# Changing a nanobody against the co-chaperone YbbN

Our target was the co-chaperone YbbN from Micrococcales.

Target sequence: MEELLKVAAANGVTGSIGDAPAEGEDAEPAPLPPLHQAAVDAIEAGDYAGAIAAYKQALLEQPADADAKAGLAQVELMARLDKLSAAEAESLRDLAAKEPDNVQAQLTVADLDVSGGHIDDAFKRIITFIGRNFGPERETARVRLLELFEVVGTQDERVAKARQGLARVLF

Starting nanobody: QVQLVESGGGLVQAGGSLRLSCAASGFTVSTANMAWYRQAPGKEREWVAAIRVVDGETKYADSVKGRFTISRDNAKNTVYLQMNSLKPEDTAVYYCYVFLGEAYWGQGTQVTVSA

Folding the sequences together gives this model.
Amino acid sequence: MEELLKVAAANGVTGSIGDAPAEGEDAEPAPLPPLHQAAVDAIEAGDYAGAIAAYKQALLEQPADADAKAGLAQVELMARLDKLSAAEAESLRDLAAKEPDNVQAQLTVADLDVSGGHIDDAFKRIITFIGRNFGPERETARVRLLELFEVVGTQDERVAKARQGLARVLF
Amino acid sequence: QVQLVESGGGLVQAGGSLRLSCAASGFTVSTANMAWYRQAPGKEREWVAAIRVVDGETKYADSVKGRFTISRDNAKNTVYLQMNSLKPEDTAVYYCYVFLGEAYWGQGTQVTVSA
């Protein structure tokens, strides 16, 4: 069934604007909270630092704001990848293959895999790193994995599978 | 079949030393990152020391730096934990660990440090 519904952020894009909405079937989405709207506007302007700041402020005001948490993770991923050329991305994939214990190479390749839709590959890569490694680098990888769970969606079954895999390597 | 067997635990006075051994089978210790963890009664298992494949680089938890040394003997397929200047707070069951597609743990060896 098509959803007539929207979440706080679930309105506008779902076939609003570019379509002339029919009354009742294309009900206008609820307005975003001001800080969420500021983040969306910043993303559209290519200002990832501004979007990050807006989502962080939203979380400071409402720590349980799930949409801001997901939005922050998404924008941080965009910001990390915006800094990479295609040549740099290829070079980092080569480095990750040669150095399984290089945390930054592994996490950057996982970012690329998530952005390319290769979700299970990204999660397996990070979980393998966590299992192989210890101390601060392990914590860095664990934090990134949890951020990527937010990017993919915490209700996604691939996230649920990865949480089980993570639990096995933590102890 | 991967197996890790710890030995060398025991009762020792504060300030003393012990050397723990982890005999590995089913894989070669030089091809995997290896670690020691410990678990005190009523506490979560915590990481203590690791030795990496890359150049045998070693890492330590802050609470044991300068007192504990991890090493490996590739000919004996064994990883060691030399524990010096032992303190009562080092009392725990010590576990050897490796990840080879999944996590493998030893049975553990008890270390008790008396005041």

Every structure and binding outcome here was predicted by computer, and none was measured in an assay.

## Trial 1: Phe99→Tyr

For Phe99→Tyr, numbering sequentially along each chain, predicted binding to the target was higher. In the binder's CDR3 loop, both rings lay against the target's Thr128, Gly131, Arg132 and Val169. Tyrosine added a hydroxyl but no new partner, so the contacts did not explain the gain. The change was carried forward.

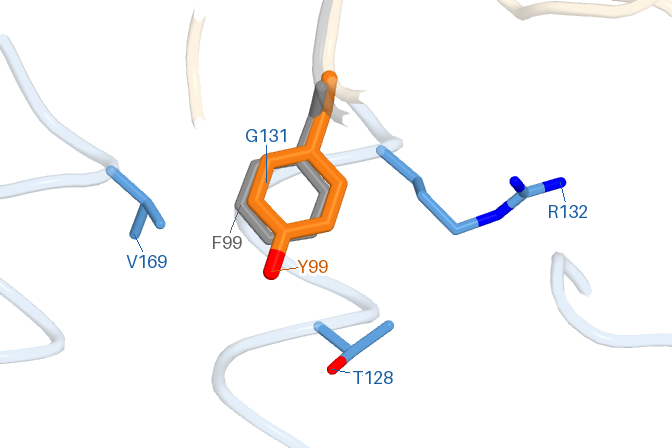
Phe99→Tyr, with the old side chain in gray, the new one in orange, and the target's Thr128, Gly131, Arg132 and Val169 in blue. Dashes in these pictures mark polar contacts in a single prediction; some don't hold up in repeat predictions, and the text doesn't count them.

## Trial 2: Arg52→Phe

When Arg52→Phe was introduced into CDR2, binding was predicted to improve. Arginine had formed a salt bridge with the target's Glu137, whereas phenylalanine rested on its Asp101 and Phe134. Here, one aromatic ring against another was apparently worth more than a charge pair. This became the best design so far.

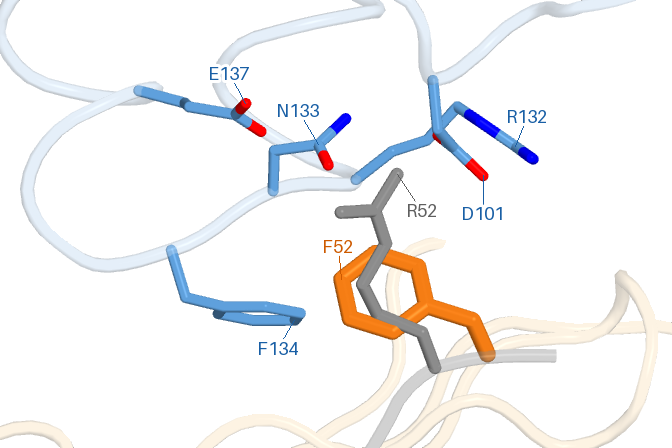
Arg52→Phe beside the target's Asp101, Phe134 and Glu137.

## Trial 3: Phe52→Asn

With Phe52→Asn, the modelled binder held the target less firmly. The ring had reached the target's Asp101 and Phe134, but the small, polar asparagine only grazed Asp101. Lost packing was the likely cost, and phenylalanine stayed.

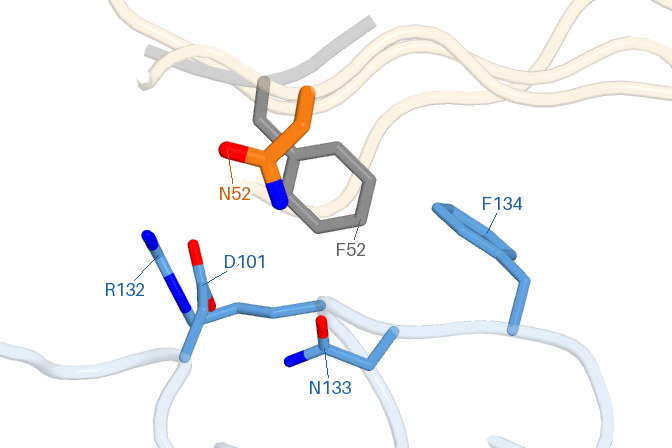
Phe52→Asn near the target's Asp101 and Phe134.

## Trial 4: Ala50→Ser

For Ala50→Ser, also in CDR2, computed binding was lower. Both residues touched the target's Phe134. The variant even gained contacts elsewhere: the binder's Asn33 met Phe134, and its Tyr97 hydrogen-bonded to the target's Arg138. So why the loss? Perhaps a hydroxyl gave up water to sit beside a nonpolar ring. Alanine was retained.

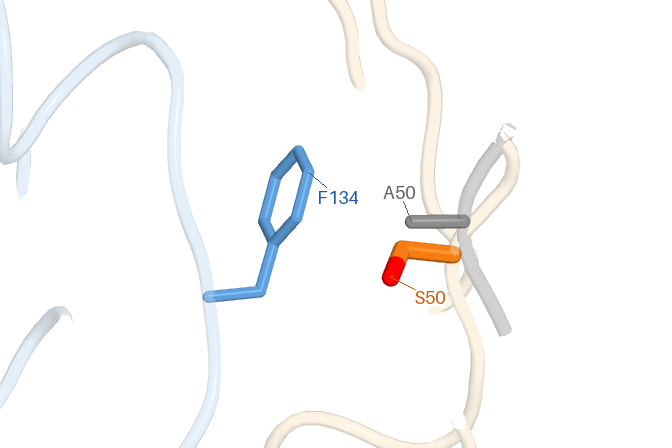
Ala50→Ser next to the target's Phe134.

## Trial 5: Tyr97→Phe

When Tyr97→Phe went into CDR3, binding was predicted to weaken sharply. Either ring leaned on the target's Phe134 and Phe171, but only tyrosine could hydrogen-bond to the backbone of its Gly131. Since the hydroxyl was all that had been removed, we could infer that this bond mattered greatly. Tyrosine stayed.

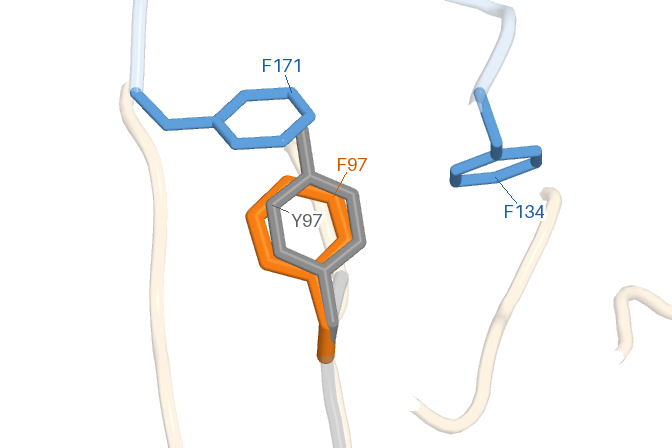
Tyr97→Phe with the target's Phe134 and Phe171, the old binder overlaid on the new pose.

## Trial 6: Ala103→Val

With Ala103→Val, the binder was predicted to hold the target much more firmly. At this CDR3 position, alanine had only brushed the target's Arg168. The larger, branched valine settled against the target's Val169, and that meeting of hydrophobic side chains probably supplied the gain. Val103 joined Tyr99 and Phe52 in the best design so far.

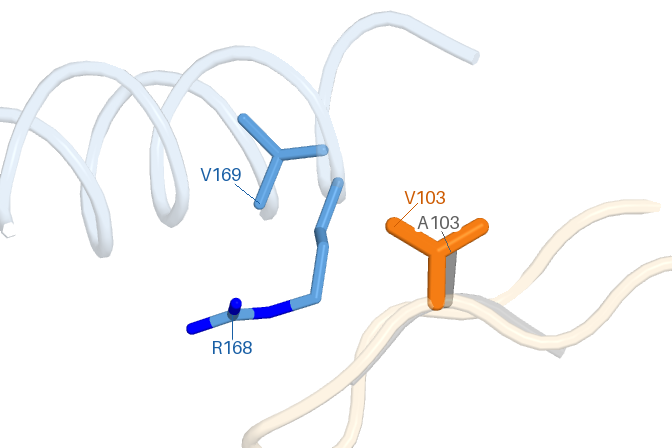
Ala103→Val beside the target's Arg168 and Val169.

## Trial 7: Tyr99→Leu

For Tyr99→Leu, predicted binding was far lower. Tyrosine had covered the target's Thr128, Gly131 and Val169, but the leucine variant could not be placed reliably, so its contacts were unknown. A flat ring may have suited the surface over a helical glycine better than a branched chain did. The change was dropped.

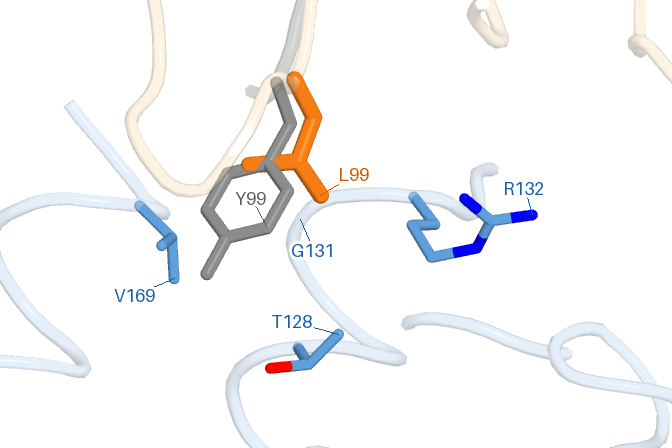
Tyr99→Leu overlaid on the earlier design's pose, with the target's Thr128, Gly131 and Val169.

## Trial 8: Phe52→Arg

When Phe52→Arg restored the starting residue, modelled binding weakened. The ring's packing on the target's Asp101 and Phe134 was lost, and arginine now merely skimmed Asp101 and Glu137, without its earlier salt bridge. Both directions of this swap therefore favored phenylalanine, which was kept.

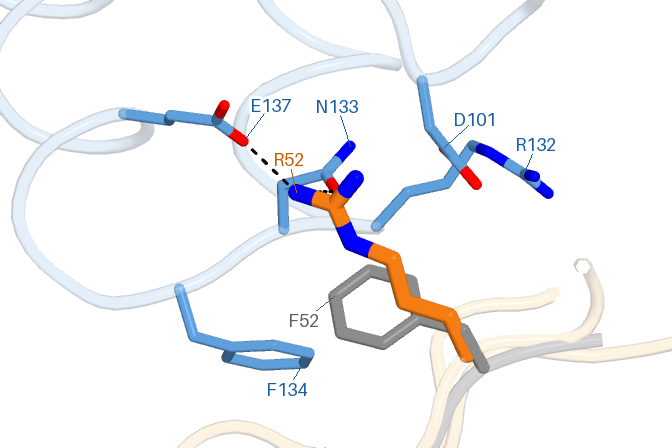
Phe52→Arg near the target's Asp101, Phe134 and Glu137.

## Trial 9: Tyr97→Glu

With Tyr97→Glu, the binder's predicted hold was much looser. Tyrosine had bonded to the target's Gly131 backbone and pressed against Phe134, while the variant gave no trustworthy arrangement. A charged glutamate offered neither a ring nor a hydroxyl to donate a hydrogen bond, which plausibly explained the loss. Tyr97 remained.

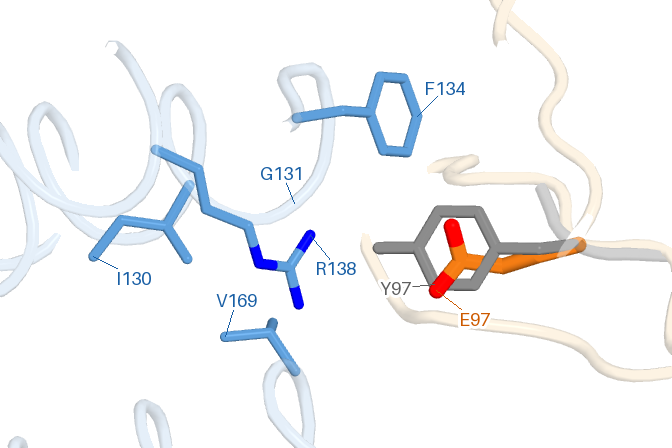
Tyr97→Glu overlaid on the earlier design's pose, with the target's Gly131, Phe134 and Arg138.

## Trial 10: Tyr99→Phe

For Tyr99→Phe, computed binding was about steady. Both rings contacted the target's Thr128, Gly131 and Val169. Recall that the opposite change had helped in the first trial. With Phe52 and Val103 now in the binder, that advantage no longer showed, suggesting that the ring mattered more than its hydroxyl. The best design so far kept tyrosine.

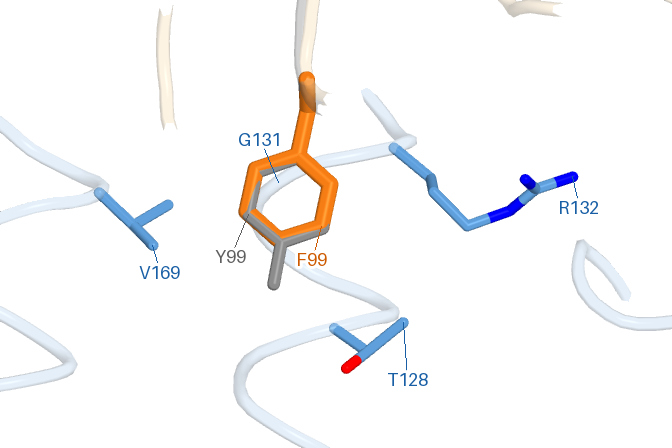
Tyr99→Phe beside the target's Thr128, Gly131 and Val169.

## Trial 11: Asn33→Val

When Asn33→Val was introduced into CDR1, predicted binding fell steeply. Asparagine had hydrogen-bonded to the target's Asp101 and to the backbone of its Arg132. The variant's placement was uncertain, but valine's side chain could make no such bonds, and that was the probable cause. Asparagine stayed.

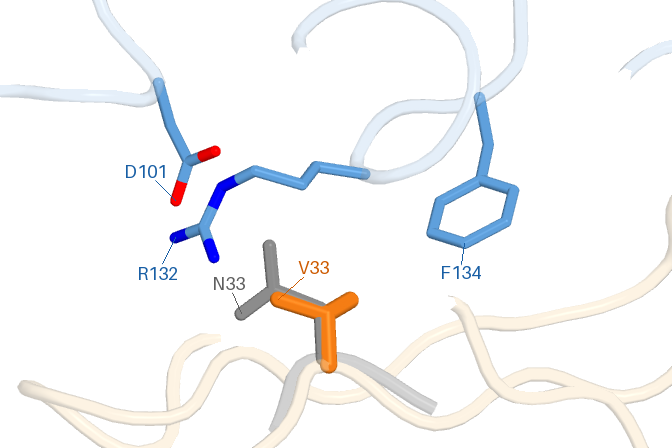
Asn33→Val overlaid on the earlier design's pose, with the target's Asp101, Arg132 and Phe134.

## Trial 12: Tyr99→Arg

With Tyr99→Arg, the binder was expected to hold the target far less firmly. The ring that had lain on the target's Thr128, Gly131 and Val169 was gone, and no dependable complex emerged. As with leucine, losing the ring may have been enough, though a positive charge near the target's Arg132 and Arg168 could have added to the cost. The change was discarded.

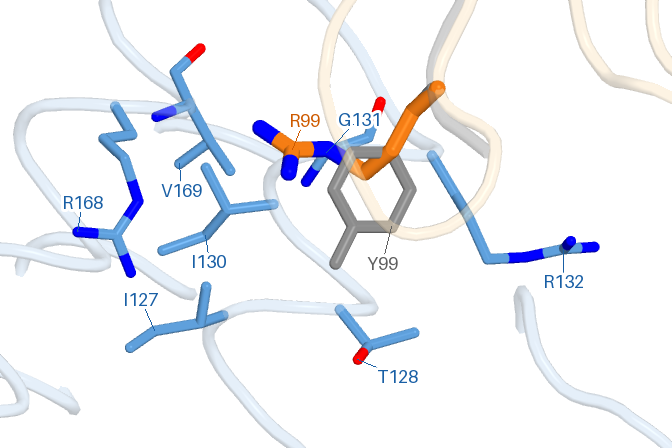
Tyr99→Arg overlaid on the earlier design's pose, with the target's Thr128, Gly131, Arg132, Arg168 and Val169.

## Trial 13: Asn33→Thr

For Asn33→Thr, predicted binding was much lower, and the variant's position on the target was unresolved. Threonine could form hydrogen bonds in principle, but its shorter, branched side chain probably could not reproduce the amide's links to the target's Asp101 and Arg132 backbone. Polarity alone seemed insufficient, and Asn33 remained.

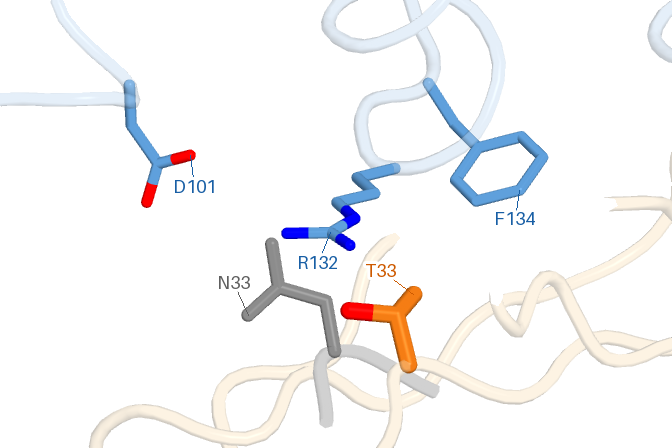
Asn33→Thr near the target's Asp101, Arg132 and Phe134.

## Trial 14: Ala50→Ser

When Ala50→Ser was tried again, now in a binder carrying Val103, binding was predicted to weaken greatly. Serine still met the target's Phe134, as alanine had. A poorly accommodated hydroxyl remained a reasonable guess, although the contacts did not reveal why the penalty was larger this time. Alanine stayed.

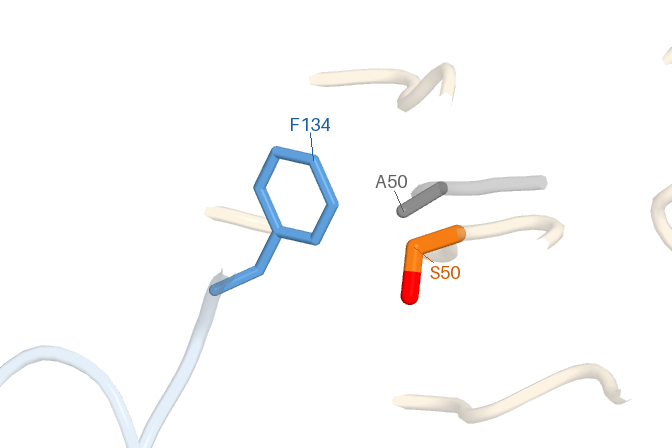
Ala50→Ser beside the target's Phe134.

## Trial 15: Val103→Gln

With Val103→Gln, the modelled binder held the target less firmly. Glutamine kept valine's contact with the target's Val169 and added a hydrogen bond to that residue's backbone. The new bond perhaps failed to repay the cost of immobilizing a flexible side chain and stripping away its water. Valine was kept.

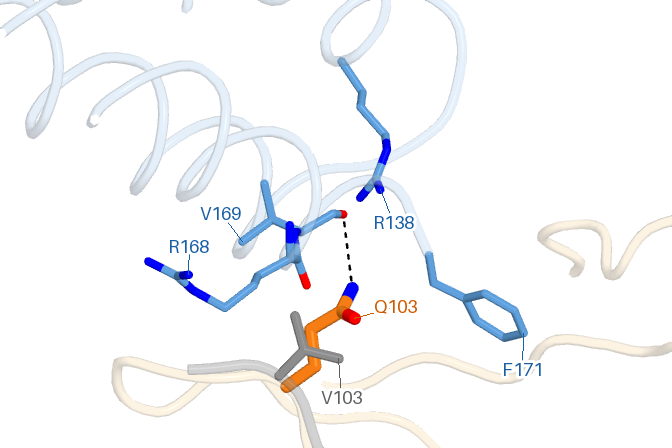
Val103→Gln with the target's Arg138, Arg168, Val169 and Phe171.

## The final design: Arg52→Phe/Phe99→Tyr/Ala103→Val

So where did we end up? The best design overall carried Arg52→Phe/Phe99→Tyr/Ala103→Val. Its predicted binding was far stronger than that of the starting nanobody, and its interface was modelled with confidence.

Final sequence: QVQLVESGGGLVQAGGSLRLSCAASGFTVSTANMAWYRQAPGKEREWVAAIFVVDGETKYADSVKGRFTISRDNAKNTVYLQMNSLKPEDTAVYYCYVYLGEVYWGQGTQVTVSA

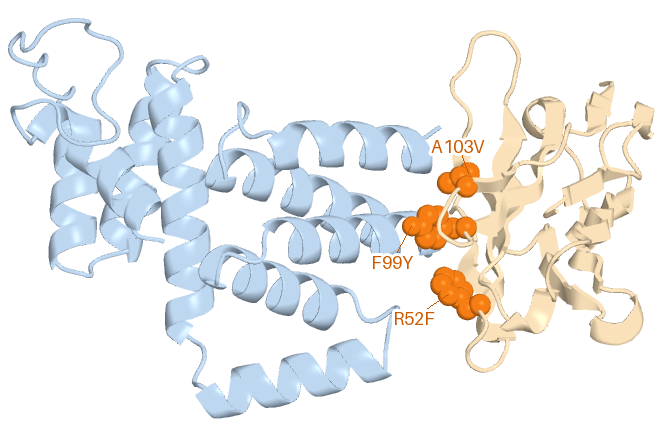
The whole final complex, with the target in pale blue, the binder in pale orange and the side chains that differ from the start as orange spheres.

What, then, did this target want? The predictions favored aromatic and nonpolar company for its loop residue Phe134. Among the residues tried, that meant phenylalanine at binder position 52 and alanine at 50. The binder's Ala35, Tyr37 and Trp47 also surrounded that ring, while Tyr37 hydrogen-bonded to the target's Arg138 and the binder's Lys59 paired with the target's Glu137. Those positions were never varied, so their importance went untested.

The predictions also favored precise hydrogen bonding: asparagine at binder position 33 for the target's Asp101 and Arg132 backbone, and tyrosine at 97 for its Gly131 backbone. Around the target's Val169, they preferred an aromatic ring at binder position 99, either tyrosine or phenylalanine, and a compact, hydrophobic valine at 103.

And what did they discourage? In the binder, it was costly to lose the amide at 33, the hydroxyl at 97 or the rings at 52 and 99, or to put polar serine at 50 or glutamine at 103. Even an added hydrogen bond did not guarantee stronger predicted binding.